Client: My target is a blue (type 1) copper domain-containing protein from a Verrucomicrobiota bacterium, possibly just one domain of it.

Target sequence: MNTYYLRNLAMLALPLLLFATGCGPGQDANNSNATSAKDQSAQSSAPIGTTHEIAMRGDVTGFFFEPKELTIQRGDLVRWKMVDGAPHNVNFTGREFPQGARVLLENRRKLLGAMLAAPGQVYEIHFTNEYPPGEYNYVCDPHAVLNMTGKITLVEDSQLAASNSNP

My starting design, an 82-residue minibinder: SSSSGSLSDEEKRELDAAIRIVKGDIRIMKISMEKYKEDFEEAKREGNDRERDLLEELLEGFEDGLEYLENELREIKEARAQ

The predicted pose of the binder on its target:
């Protein structure tokens, strides 16, 4: 019975926006009209490629990331959106990810995501060129006992071409 | 069949279902919190300050999430009592 009605109650009763300190200049000039961040203002942040969305959900079938697995390339941004079944977070600690990635995630305050409760709240990671390629496994801590897990595969350029080939 | 401002039978059933769902979500949160509290105590015993600090931050997030759910349950119960 995860229903439209329950979602409406949450939206009406909770005008709370939780701003993580890292949510600001992910896209300096609202550069979404370029489909990927091909041009960027001359600032310290790297250009953004494709933006991918992952829904964080809970319904009668369970709790899940949608999609559960996502393949991206360096430069892409991943946006997790709280949709229903609150609360949710994205946590990489205690999960497998490429050697050397921990320091990047931790220094950018992305190793342990804030708990998101209000529908529409987002958590974002820009996988810049410093991130080592490989599999980044993560969990939703509230729902880990119910196997709410996900995986980002960050490919090298040649692997992206191979993984995206279809007959 | 009337929509005079009192709850219909269908609205009552939907709110009763929502109450059960939120109560279940609260129970799941409490089970998960207990697991991470055990991990927090282990990190303390091992002197793993980095893991201890991460788990403390996580547990604070759980407290906030639980408060959200308890508030939602209260609001649904108030709507049901109309």

Where does it sit?

Consultant: Two binder helices lie mostly across target loops, covering nonpolar P87, L112, M115 and P142 and acidic D141. All structures and binding effects here are computed estimates that only experiments could confirm.

Client: Binder L54, in helix 2, rests against target T93. What's the binding verdict on L54E?

Consultant: Unfavorable: much weaker predicted binding. Glutamate forms a salt bridge with target R102 but also sits near the like-charged E106. That repulsion and the lost nonpolar contact probably outweigh the bridge.

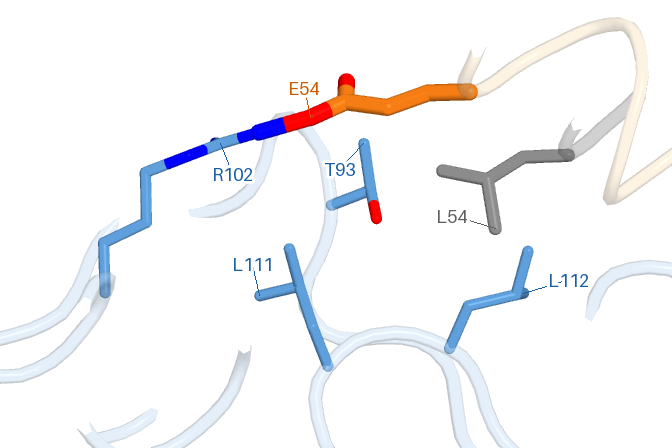
L54E, with the old side chain gray, the new one orange, and target T93, R102, L111 and L112 blue. These views use one predicted model apiece and draw its polar contacts as dashes; the text counts only contacts that most of the models share.

Client: Binder E75, in helix 2, has no steady target contact. Does E75I improve binding?

Consultant: No, it is a predicted regression. Isoleucine finds no steady partner either, and the binder shifts position. The contacts don't explain the loss.

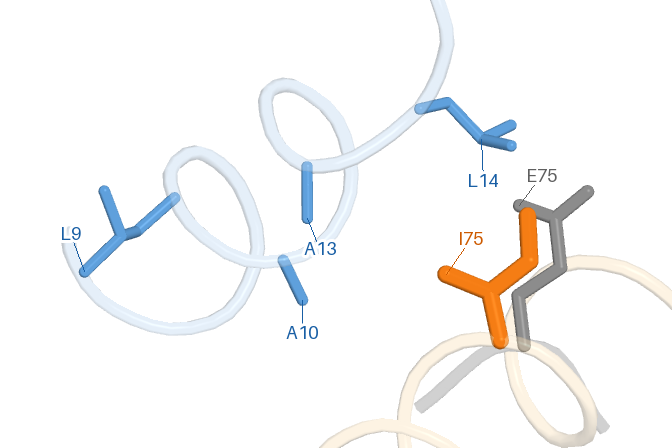
E75I with target L9, A10, A13 and L14.

Client: Binder D25, in helix 1, grazes target F63 and A86. Would D25V be worth keeping?

Consultant: No, predicted binding declines sharply, and the binder cannot be placed reliably. Valine cannot hydrogen-bond through its side chain and suits helices poorly; either could matter.

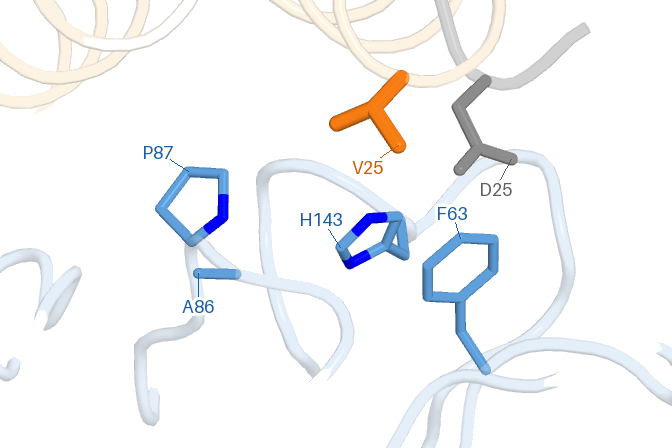
D25V with target F63, A86, P87 and H143.

Client: Binder F62, in helix 2, nestles against target M115, D141 and P142. Should we expect F62Y to help?

Consultant: No, expect a steep decline, with no trustworthy placement. Tyrosine adds only a hydroxyl, which suggests this spot lacks room or a suitable partner for one.

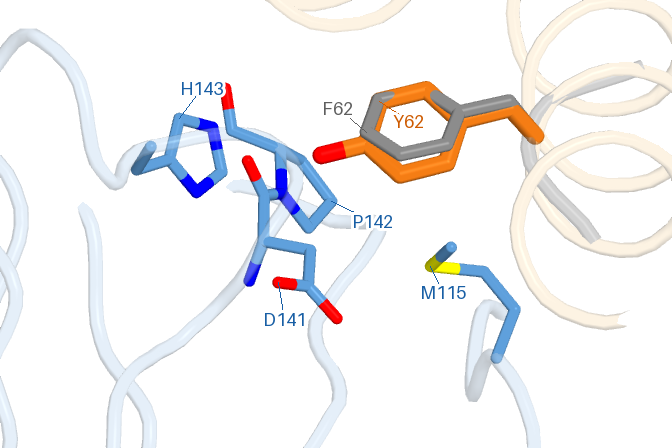
F62Y laid onto the earlier pose, with target M115, D141, P142 and H143.

Client: Binder Y68, in helix 2, leans on target A117. Is Y68W a tighter or looser binder?

Consultant: Tighter, by prediction, so it becomes the working design. Tryptophan keeps A117 and adds target N2, Y5 and A86. The pose shifts, with binder A18 meeting target Y5, binder D25 hydrogen-bonding to that tyrosine, and binder E72 reaching target M1. The broader ring plausibly links the original site to the target's N-terminal segment.

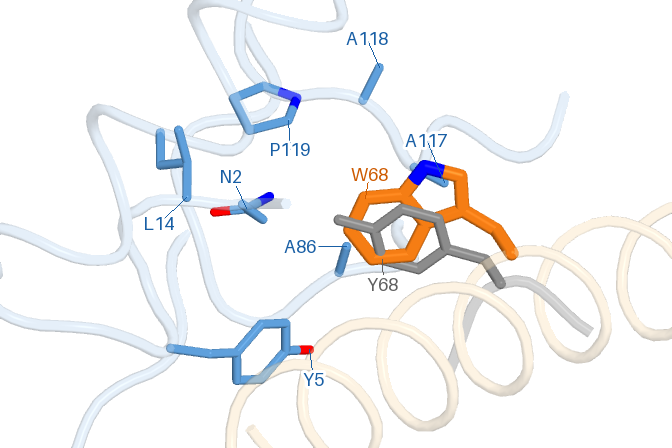
Y68W with target N2, Y5, A86 and A117.

Client: Its neighbor, binder L69, covers target P87. What's the verdict on L69D?

Consultant: Unfavorable: far weaker computed binding, and an uncertain pose. A short, charged side chain is probably a poor substitute for leucine against proline's nonpolar ring.

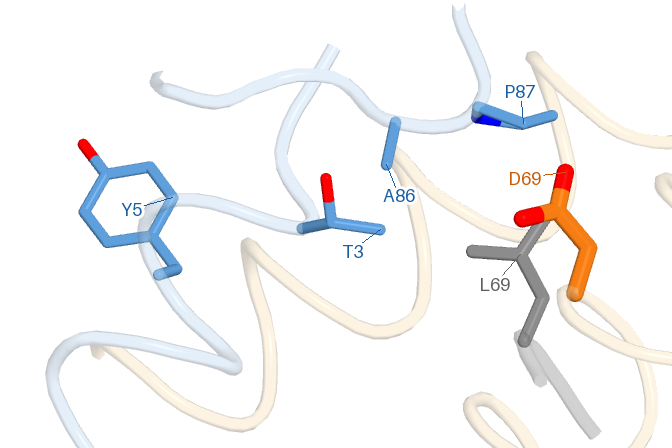
L69D with target T3, Y5, A86 and P87.

Client: In the working design, binder L54 touches target L112. Is L54F an improvement?

Consultant: No, a large predicted regression, although phenylalanine reaches target T93, L111 and L112. More contacts need not mean a better fit. Together with L54E, this suggests the position needs leucine's shape as well as its nonpolar character.

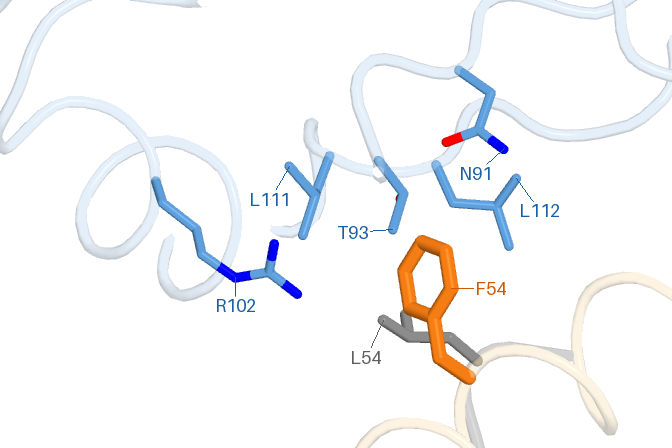
L54F with target T93, R102, L111 and L112.

Client: Binder L58, a helical turn along, lies against target L112 and D141. Would L58M be worth adopting?

Consultant: No, modelled binding drops heavily, and no dependable pose emerges. Methionine is also nonpolar, but its longer, flexible chain may fill the space less neatly than branched leucine.

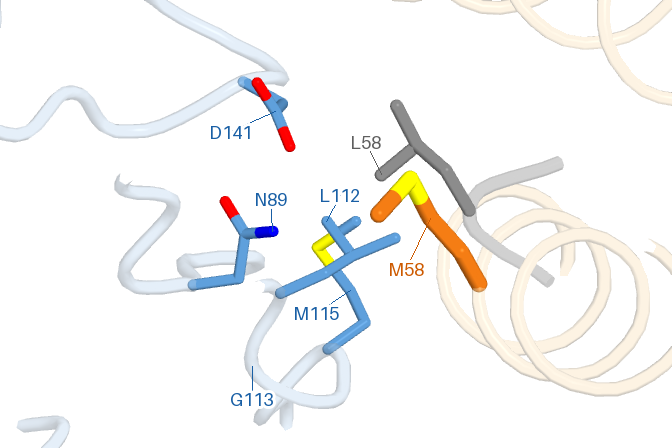
L58M with target N89, L112, M115 and D141.

Client: Binder E75 now contacts target M1. Should we expect a gain from E75R?

Consultant: No, expect a decline. Arginine holds no steady contact and the pose moves, parting binder A18 from target Y5 and binder E72 from target M1 and N2. Losing that N-terminal hold may contribute, though E75I is disfavored without it, so glutamate's role remains unclear.

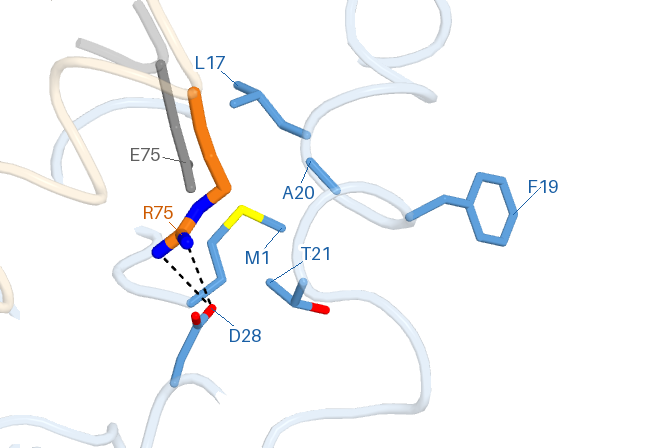
E75R with target M1, L17, F19 and D28.

Client: Binder V22, in helix 1, presses on target Y5. Is V22A tighter or looser?

Consultant: Tighter in the predictions, so the working design now carries Y68W/V22A. Alanine still touches Y5. Binder L15 gains target M1, binder I21 gains target R7, and binder D25 switches its hydrogen bond from target Y5 to Y4. Binder W68 loses target N2, and binder E72 loses target M1. The smaller, helix-friendly residue may let the N-terminal segment settle better along helix 1.

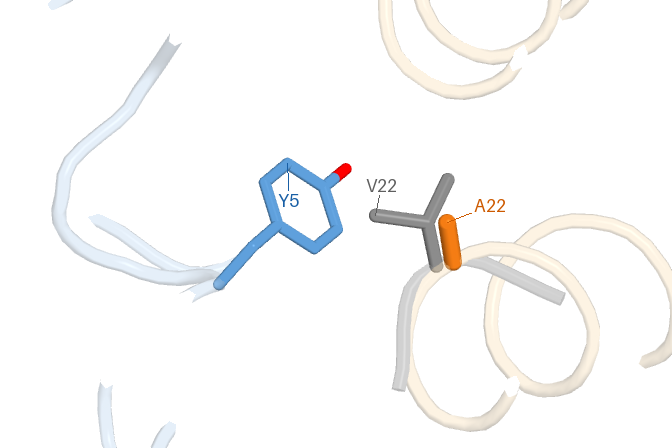
V22A with target Y5.

Client: Next door, binder I21 contacts target Y4, Y5 and R7. What's the verdict on I21W?

Consultant: Unfavorable: weaker predicted binding. Tryptophan instead meets target G58, D59, F63 and G85 in a shifted pose. Binder D25 picks up target F63 and H143, but binder L15, A18 and I76 lose N-terminal contacts. The bulky ring seems to trade away a better arrangement.

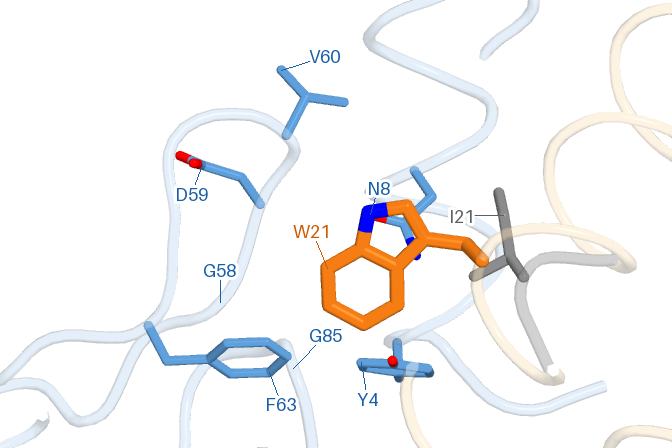
I21W with target G58, D59, F63 and G85.

Client: Back to binder L69, over target P87. Does L69I improve things?

Consultant: No, it is a major computed regression. Isoleucine leaves P87 and only brushes target A86. The binder moves, gaining contacts such as target V145, while binder L15, A18 and I21 lose ones with target M1 or Y5. Since aspartate also fares badly, covering the proline likely takes both a nonpolar side chain and leucine's branching pattern.

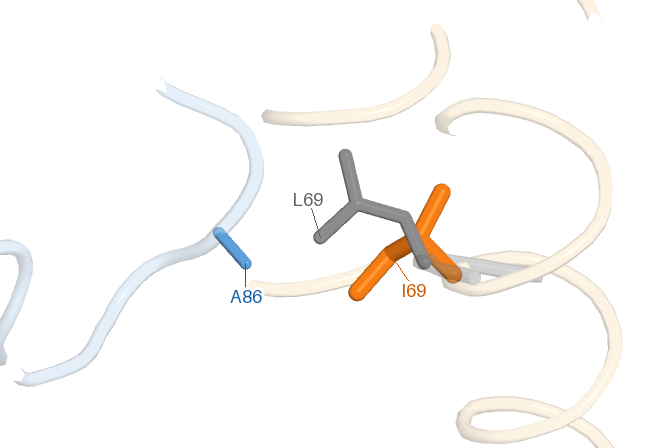
L69I with target A86, the old binder laid onto the new pose.

Client: Binder E51, in helix 2, makes no lasting target contact. Would E51A be worth keeping?

Consultant: No, predicted binding falls markedly. Alanine has no steady partner either, and a few contacts appear elsewhere, including binder W68 with target N2, so the interface offers no explanation. Glutamate might support the binder's own fold or charge balance.

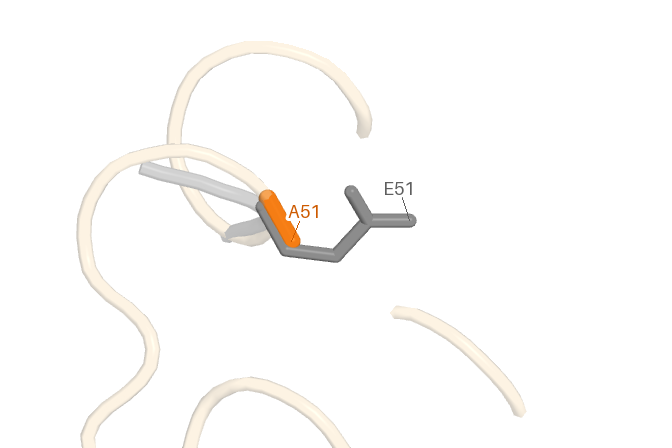
E51A, the old binder laid onto the new pose, with no target residue close enough to draw.

Client: With V22A in place, binder E75 only skims target M1. Should we expect E75R to help here?

Consultant: No, expect a large decline. Arginine lightly touches target L16, the pose shifts, and binder L15, A18 and I21 lose contacts with target M1 or Y5. Every replacement of E75 moves the binder, hinting at an indirect role in positioning it.

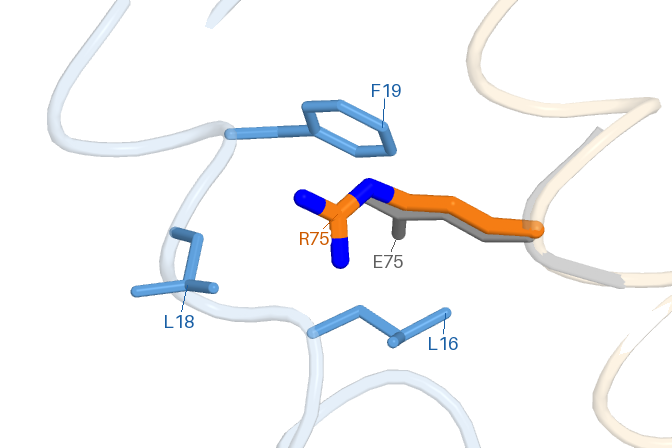
E75R with target L16, L18 and F19, the old binder laid onto the new pose.

Client: Binder G61, in helix 2, just reaches target M115. Is G61Y tighter or looser?

Consultant: Looser, as modelled. Tyrosine spreads over target L112, G113, A114 and M115, but binder L15 loses target M1, and binder I21 and D25 lose target Y4. Bulk here may disturb the fit farther along the interface.

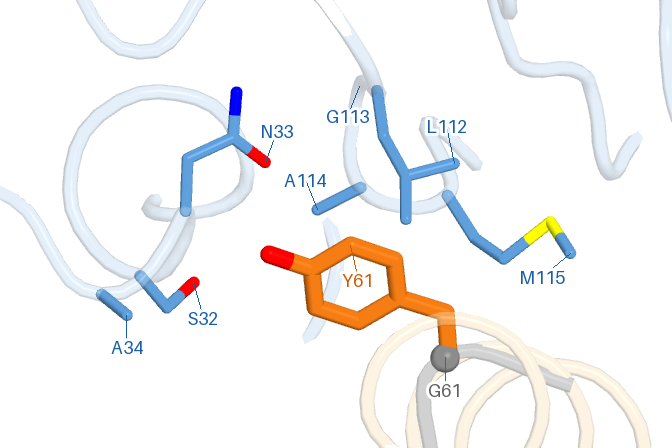
G61Y with target L112, G113, A114 and M115, the old binder laid onto the new pose.

Client: Binder I21 still sits against target Y4, Y5 and R7. What's the verdict on I21L?

Consultant: Unfavorable: weaker predicted binding. Leucine keeps both tyrosines but loses R7, and binder D25 moves its hydrogen bond from target Y4 to Y5, alongside small gains elsewhere. Tryptophan also loses R7, so isoleucine's shape may best match this three-residue patch.

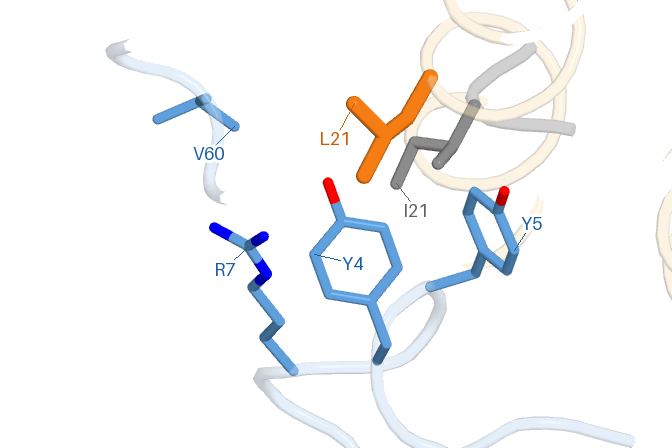
I21L with target Y4, Y5, R7 and V60.

Client: Which design comes out best overall?

Consultant: Y68W/V22A, with a confidently modelled interface and much stronger predicted binding than the start.

Its sequence: SSSSGSLSDEEKRELDAAIRIAKGDIRIMKISMEKYKEDFEEAKREGNDRERDLLEELLEGFEDGLEWLENELREIKEARAQ

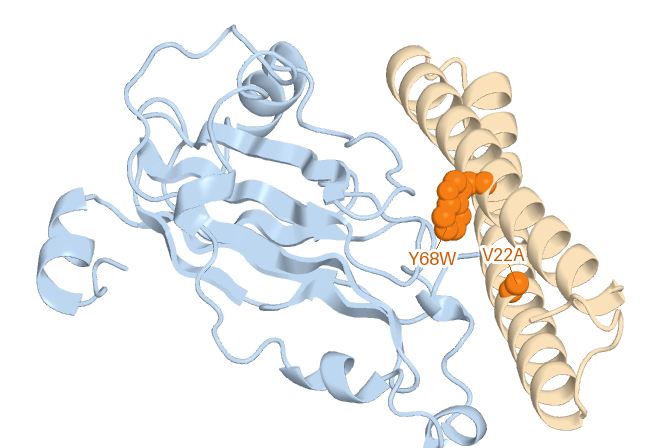
The final complex, target pale blue and binder pale orange, with side chains that differ from the start as orange spheres.

Client: So what does this target want from a binder?

Consultant: The predictions favor closely fitted nonpolar side chains over the loops: binder L54 and L58 on target L112, binder F62 on target M115 and P142, and binder L69 on target P87. Binder M29 also covers both prolines, while binder S32 and Y36 hydrogen-bond to target P142's backbone and D141, respectively, though no edit tests these three.

They also favor a hold on the target's N-terminal segment, with broad tryptophan at binder position 68 beside target A86 and A117, small alanine at 22 against target Y5, isoleucine at 21, and aspartate at 25 hydrogen-bonding to target Y4.

They disfavor acidic residues at binder positions 54 and 69, aromatic bulk at 21, 54 and 61, and even mild swaps such as L58M, F62Y and L69I. Binder E51 and E75 appear best left as glutamates, despite little direct contact with the target.